# Shaping a minibinder for a head decoration protein

The target, a head decoration protein from Lactobacillales: MSEMRTFGATTQILAFVEPQVSVSVIVAAGDVQANAQGHKIIPAGTPVGGADNVLEEDGSKQVAVATDATARGVLLHDVDVTSGQGNGTMLIFGFVNLNRIPNVTIPDAVKTALDGKVTFLARN

The starting minibinder, 73 residues long: SRRRLIIRRLMRRFRRSFYRELEGDKEEAEKIAEKYRRRLENMTDEELRFFVKVYLKQFGDEENSEFFRAFLQ

Co-folded model of the target and the binder:
């Protein structure tokens, strides 16, 4: 569920609730495989990118999973892309707690691409 | 410059948040604040304007919102 909720729920992957900047995006399914329930889920914390300009708020920009220098942010929440795409929220500025995304690998190329915008660190 | 003033006002708010979240660990809060300040200073004007615009929508009104809106002009 991604409806309005407390900052605590929104901040599950964030090291700090403020500051953060995030934008709405459409997330392409890519090669994501369906789980046992038949759903294609891209987990929170997954780096995404591919759009040339993600500084628009209209939510029309499409992104895909990015494991290289095309990364422009990370997903704040799991996104169901079973239909081929899904609505997501991409963190473009802020701090991610690596201890909250143990099932997501952040490649070094992504860390370099997001340097100065999204910081990855370990906190309690 | 107006850019410098905007960053200074944003950092005042962010420091308040860092001090609250770190419960008095002033040294770590200032280390994080300095890292964050440098990131703001390294933004292009377009990136910074977008950041301010989204930030104001996410965190609502404050006493200085007219100042921030003038920067977005």
């Amino acid at each position: 569920m991604s409806e309005m909720r407390t900052f605590g729920a929104t901040t599950q992957i964030l090291a700090f609730v403020e500051p953060q900047v995030s934008v709405s995006v459409i997330v392409a399914a890519g090669d994501v495989q369906a789980n046992a329930q038949g759903h294609k889920i891209i987990p929170a914390g997954t780096p995404v990118g591919g759009a040339d300009n993600v500084l628009e708020e209209d939510g029309s920009k499409q992104v895909a999973v990015a494991t290289d220098a095309t990364a422009r942010g990370v997903l704040l929440h799991d996104v169901d892309v079973t239909s081929g795409q899904g609505n997501g929220t991409m963190l473009i500025f802020g701090f991610v707690n690596l201890n909250r995304i143990p099932n997501v690998t952040i490649p070094d190329a992504v860390k370099t691409a997001l340097d100065g915008k999204v910081t990855f660190l370990a906190r309690n | 410059s107006r850019r410098r003033l905007i960053i200074r006002r944003l950092m005042r708010r962010f420091r308040r948040s860092f001090y609250r979240e770190l419960e008095g660990d002033k040294e770590e809060a200032e280390k994080i604040a300095e890292k964050y300040r440098r990131r703001l200073e390294n933004m292009t004007d377009e990136e910074l304007r977008f950041f301010v615009k989204v930030y104001l929508k996410q965190f609502g009104d404050e006493e200085n919102s007219e100042f921030f809106r003038a920067f977005l002009q």

The target site combines strand residues, including Val21, Val23, Ile92, Phe93, Phe95, Thr119 and Leu121, with loops that carry Phe16 to Gln20, Leu55 to Glu57, Asp115 to Lys117, and Arg123.

Every structure and every effect on binding here is computed, not measured. Each candidate makes one or more swaps in the parent sequence, meaning the best design so far, and is compared with it.

## Helices 2 and 3 and the target's loops

Candidate 1 makes R39N in helix 2. The starting design cannot be placed reliably on the target, so Arg39's contacts are unknown. Does the swap help or harm binding?

Result: It is predicted to help greatly, and this becomes the parent sequence. Asn39 rests against target Gly116. A short, neutral side chain may fit beside this loop more easily than a long, charged one.

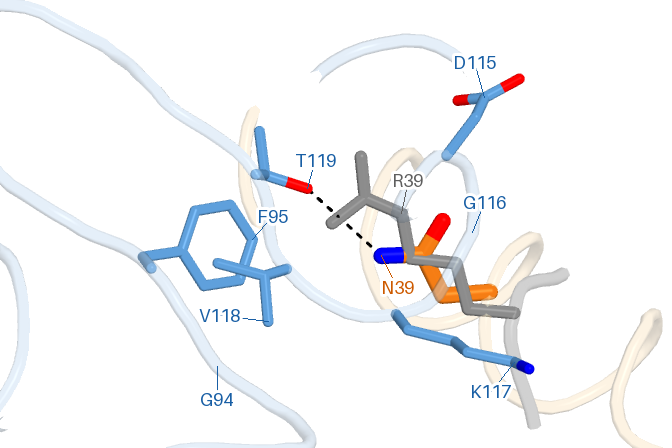
R39N near target Gly116 and Thr119, with the old side chain gray, the new one orange and target residues blue. In every panel, a dashed line is a polar contact in that particular model; the discussion ignores those that don't recur across predictions.

Candidate 2 combines F14L, Q58Y and F59R. Phe14 touches target Pro19, Gln58 hydrogen-bonds to target Ser22, and Phe59 lies against target Val17, Glu18 and Gln20. Does it bind less well than the parent sequence?

Result: Yes, predicted binding is weaker, and the swaps are dropped. Leu14 still meets target Pro19, Tyr58 touches target Met4, and Arg59 forms a salt bridge with target Glu18. The lost hydrogen bonds may matter, but no swap is tested alone.

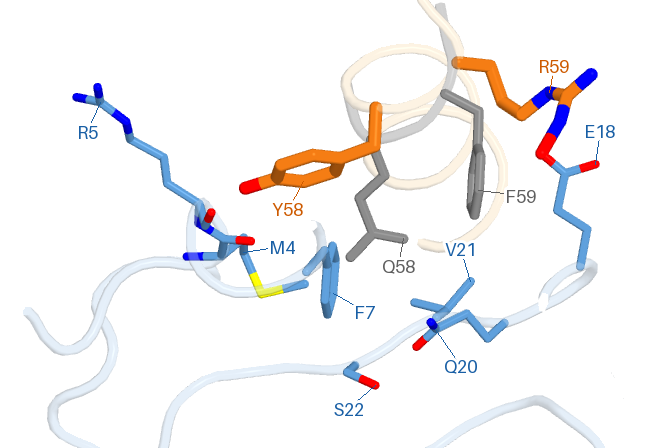
Q58Y and F59R near target Met4, Glu18 and Ser22.

Candidate 3 makes F59N, removing the helix 3 ring that meets target Val17, Glu18 and Gln20. Should we expect improvement?

Result: No, expect no meaningful change; the parent sequence stays. Asn59 finds no lasting contact, which suggests that the ring contributes little here.

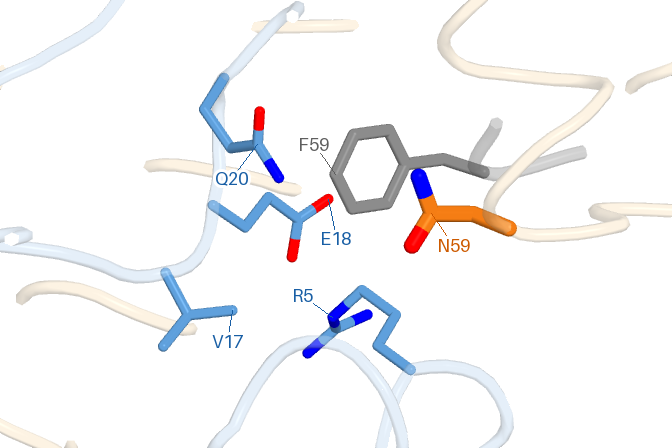
F59N beside target Val17, Glu18 and Gln20.

Candidate 4 makes N42K in helix 2, where Asn42 has no consistent target contact. Does this give the target a stronger partner?

Result: Yes, a stronger predicted partner, and the swap is kept. Lys42 forms a salt bridge with target Asp115 and touches target Gly116, while binder Glu21 gains a salt bridge to target Arg123. Lysine probably supplies the reach and charge that asparagine lacks.

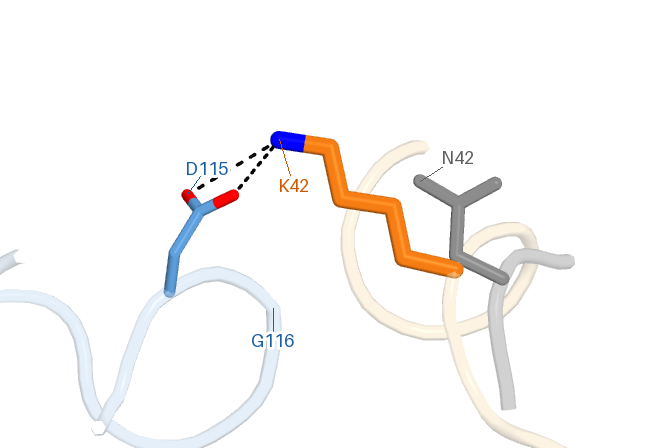
N42K beside target Asp115 and Gly116.

## The face of helix 3

Candidate 5 makes K53Y, replacing a lysine that pairs with target Glu57. Does that help or harm binding?

Result: It harms predicted binding, so Lys53 stays. Tyr53 only grazes target Glu57, and a neutral ring apparently cannot make up for the salt bridge.

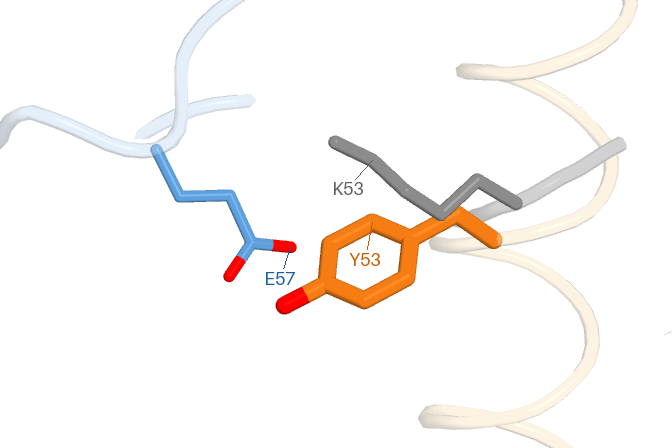
K53Y beside target Glu57.

Candidate 6 makes V54L, enlarging a side chain that sits against target Val21 and Glu57. Does it bind less well?

Result: Yes, less well in the prediction, so Val54 stays. Leu54 keeps the same neighbors, but binder Glu47 loses target Phe93 and binder Phe50 loses target Val21. The extra bulk may nudge the helix out of place.

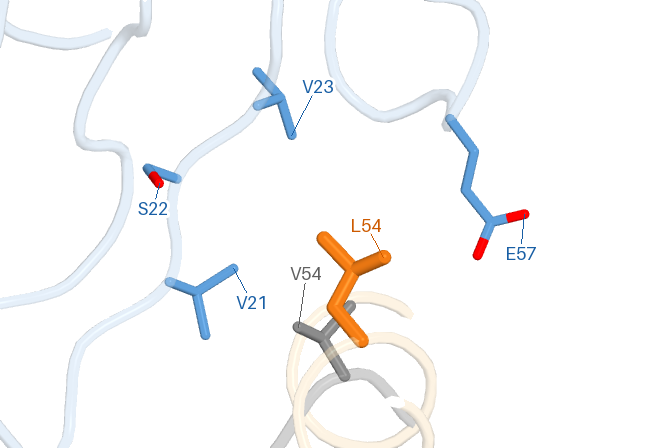
V54L near target Val21 and Glu57.

Candidate 7 combines Y36V, F50E and F59R. Tyr36 touches target Pro19, Gly94 and Phe95, and Phe59 touches target Glu18. Phe50 nestles among target Val21, Val23, Leu55, Glu56, Glu57 and Ile92. Should we expect a better binder?

Result: No, expect a large decline; the swaps are discarded. Val36 meets target Pro19, Phe93 and Phe95, and Arg59 pairs with target Glu18, but Glu50 retains only target Leu55. A negative charge in a greasy pocket with an acidic rim is a plausible cause, though the other swaps may contribute.

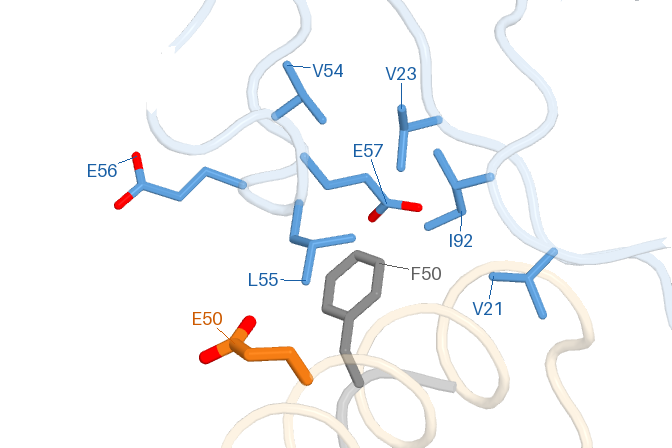
F50E among target Val21, Val23, Leu55 and Ile92.

## The Phe16 loop and the hydrophobic patches

Candidate 8 combines E21Q, K57R and F59Y. Glu21, in helix 1, touches target Phe16, hydrogen-bonds to the target's Val17 backbone, and makes a salt bridge and a backbone hydrogen bond with target Arg123. Lys57 pairs with target Glu57, and Phe59 touches target Glu18. Is this a stronger partner?

Result: Yes, it is predicted to be stronger, and all three swaps carry forward. Gln21 gives up the salt bridge but adds a hydrogen bond to the target's Glu18 backbone, and binder Ser17 gains one to that residue too. Arg57 and Tyr59 keep their predecessors' contacts. Glutamine's amide can donate hydrogen bonds to backbone oxygens, which may help, but its share is not isolated.

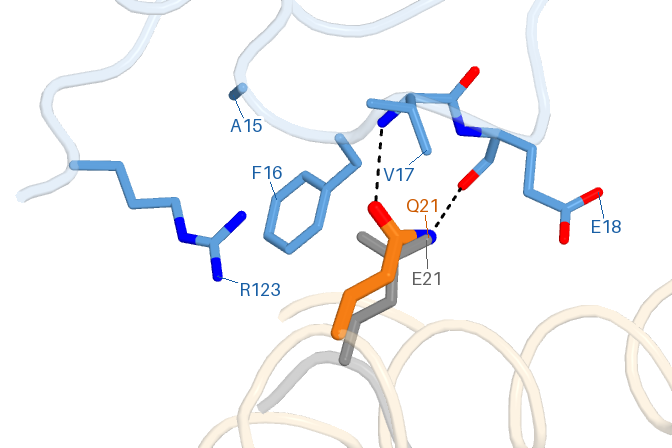
E21Q near target Phe16, Val17, Glu18 and Arg123.

Candidate 9 combines E46D, F50L and Y59F in helix 3. Glu46 touches target Leu55, Phe50 fills the adjoining pocket, and Tyr59 meets target Glu18. Do these swaps help or harm?

Result: They harm predicted binding greatly and are dropped. Asp46 loses contact, Leu50 reaches only target Leu55, and Phe59 shifts to target Gln20. An underfilled pocket is a likely contributor, although the effects cannot be separated.

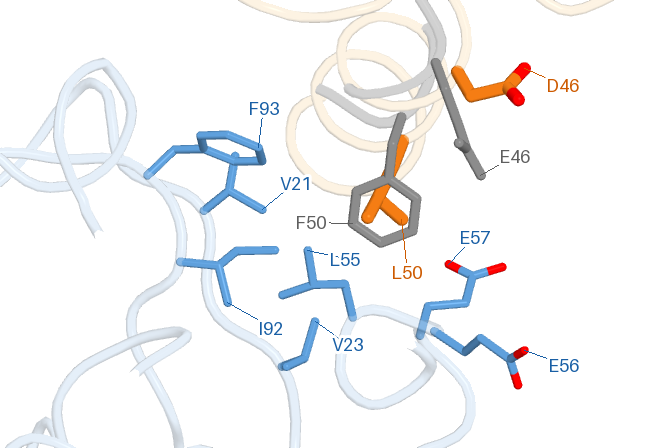
F50L and E46D near target Val21, Leu55 and Ile92.

Candidate 10 makes I32W in helix 2, where Ile32 lies against target Phe16 and Phe95. Does it bind less well than the parent sequence?

Result: No, it is predicted to bind better, and Trp32 is kept. It holds both contacts and extends to target Leu121, while binder Phe18 gains target Phe95. The broad ring probably covers this hydrophobic patch more fully.

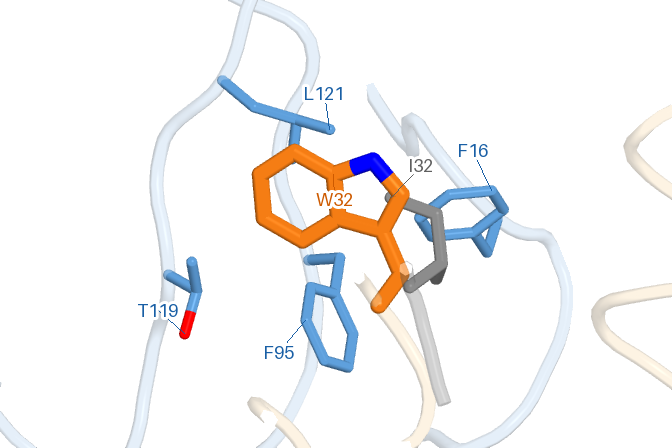
I32W against target Phe16, Phe95 and Leu121.

Candidate 11 makes F50M alone, replacing the ring that spans target Val21, Val23, Leu55 to Glu57, and Ile92. Should we expect improvement?

Result: No, expect a decline; Phe50 stays. Met50 touches only target Leu55 and Ile92, and binder Glu46 and Glu47 lose packing too. Being hydrophobic seems insufficient here without the ring's breadth.

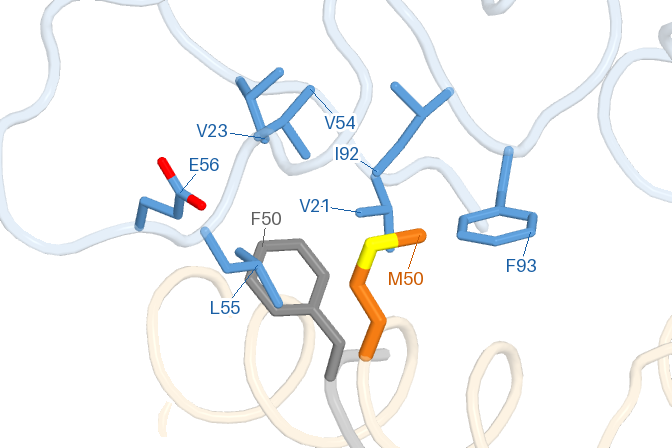
F50M among target Val21, Val23, Leu55 and Ile92.

Candidate 12 makes S17Q in helix 1, where Ser17 touches and hydrogen-bonds to target Glu18. Does the target gain a stronger partner?

Result: No, a weaker one is predicted, so Ser17 stays. Gln17 keeps the contact but loses the hydrogen bond, perhaps because it is too long to position its donor group.

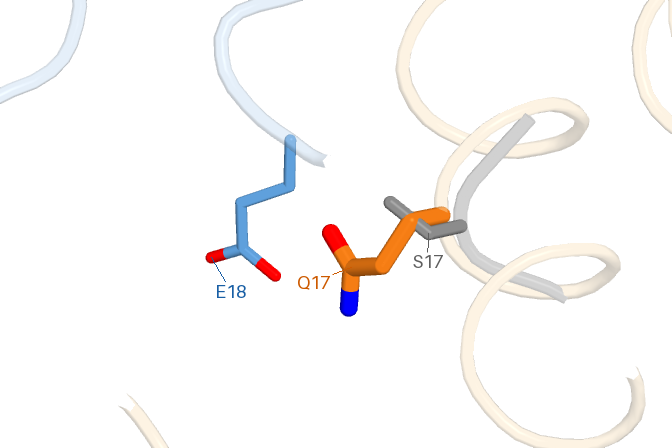
S17Q beside target Glu18.

## Around target Pro19, Phe93 and Glu57

Candidate 13 combines F14Y, Y36L and S65A. Phe14 touches target Glu18 and Pro19, Tyr36 touches target Pro19 and Phe95, and Ser65, in helix 4, makes no regular contact. Is the combination helpful or harmful?

Result: Helpful, by prediction, and all three swaps join the parent sequence. Tyr14 rests on target Pro19, Leu36 keeps the old neighbors, and Ala65 remains unengaged. Binder Gln58 gains a hydrogen bond to the target's Gln20 backbone, but the contacts do not reveal which swap helps.

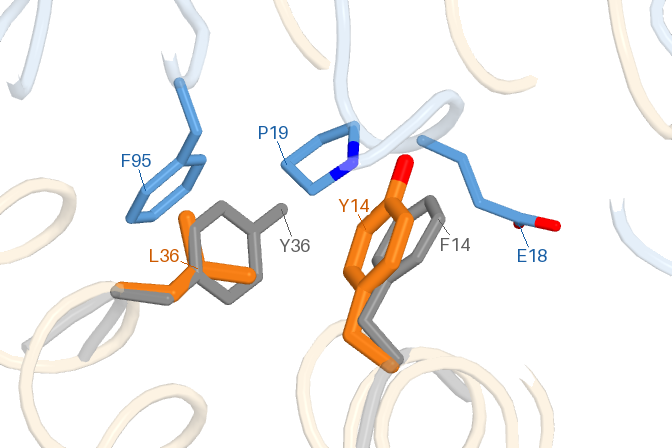
Y36L and F14Y near target Glu18, Pro19 and Phe95.

Candidate 14 makes M43Y in a binder loop, where Met43 leans on target Phe93. Does it bind less well?

Result: No, predicted binding is about the same, and Met43 stays. Tyr43 meets the same ring, while binder Lys35 and Lys42 lose some packing. An aromatic side chain seems to offer no net advantage.

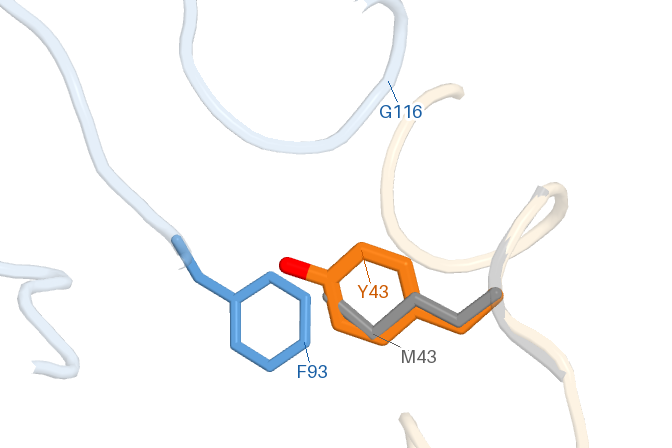
M43Y near target Phe93 and Gly116.

Candidate 15 makes N39Q, lengthening a side chain that now touches target Gly116 and hydrogen-bonds to target Thr119. Should we expect a gain?

Result: No, expect little difference; Asn39 stays. Gln39 keeps both interactions and reaches target Phe93, but binder Lys42 loses its salt bridge to target Asp115. Gains and losses may cancel.

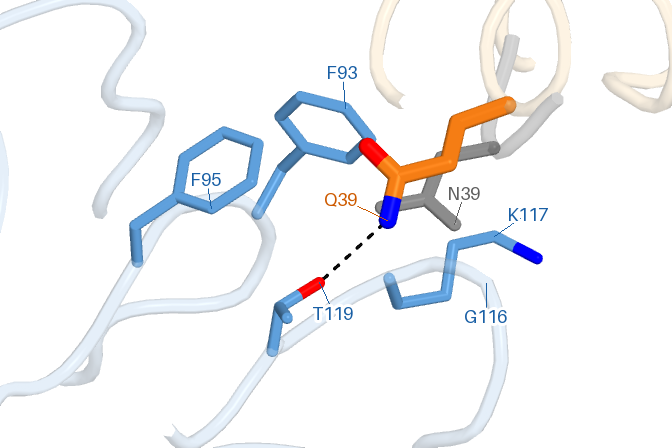
N39Q near target Phe93, Gly116 and Thr119.

Candidate 16 makes R57Y, replacing the helix 3 arginine paired with target Glu57. Is this a stronger partner?

Result: No, an equivalent one is predicted, and Arg57 stays. Tyr57 makes no persistent contact. This salt bridge appears dispensable, possibly because binder Lys53 engages the same glutamate.

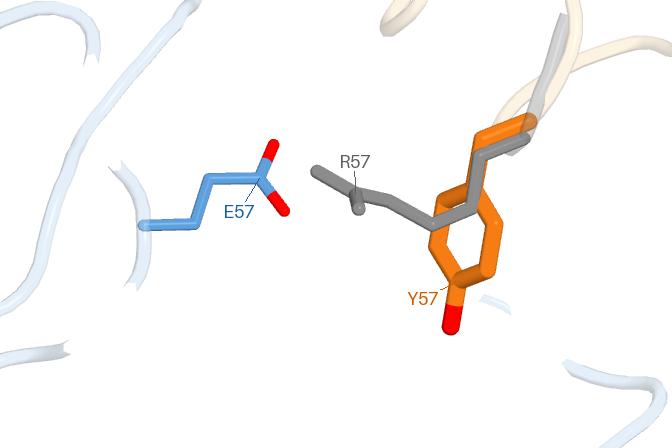
R57Y beside target Glu57.

## The whole interface

Candidate 13 is the best design overall, with a confidently modelled interface and far better predicted binding than the start. It carries F14Y, E21Q, I32W, Y36L, R39N, N42K, K57R, F59Y and S65A.

Its sequence: SRRRLIIRRLMRRYRRSFYRQLEGDKEEAEKWAEKLRRNLEKMTDEELRFFVKVYLRQYGDEENAEFFRAFLQ

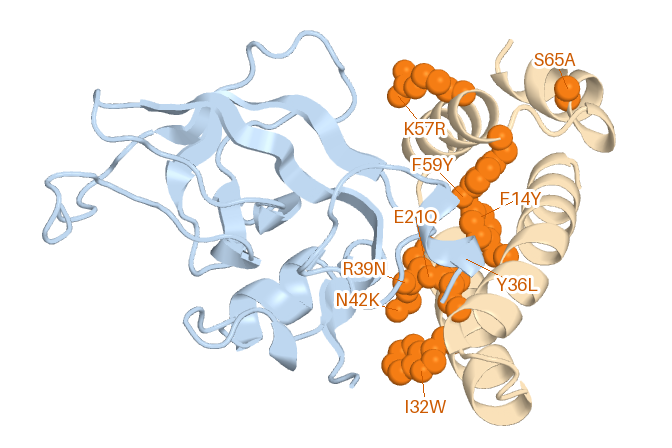
The final complex, with the target pale blue, the binder pale orange and side chains that differ from the start shown as orange spheres.

The predictions favor aromatic rings at two binder positions: Phe50 in the pocket lined by target Val21, Val23, Leu55 and Ile92, and Trp32 across target Phe16, Phe95 and Leu121. Compact Val54 suits the space beside target Val21.

Around these, they favor Lys42 and Lys53 opposite target Asp115 and Glu57, a neutral amide at binder position 39 near target Gly116 and Thr119, and small, hydrogen-bonding Ser17 at target Glu18. Binder Gln21 fits the target's loop backbone, though its support comes only from a combined change. Binder positions 43, 57 and 59 appear more forgiving.

On the binder, the predictions argue against giving up the ring at 50, placing arginine at 39, removing the positive charge at 53, or lengthening the side chains at 17 and 54.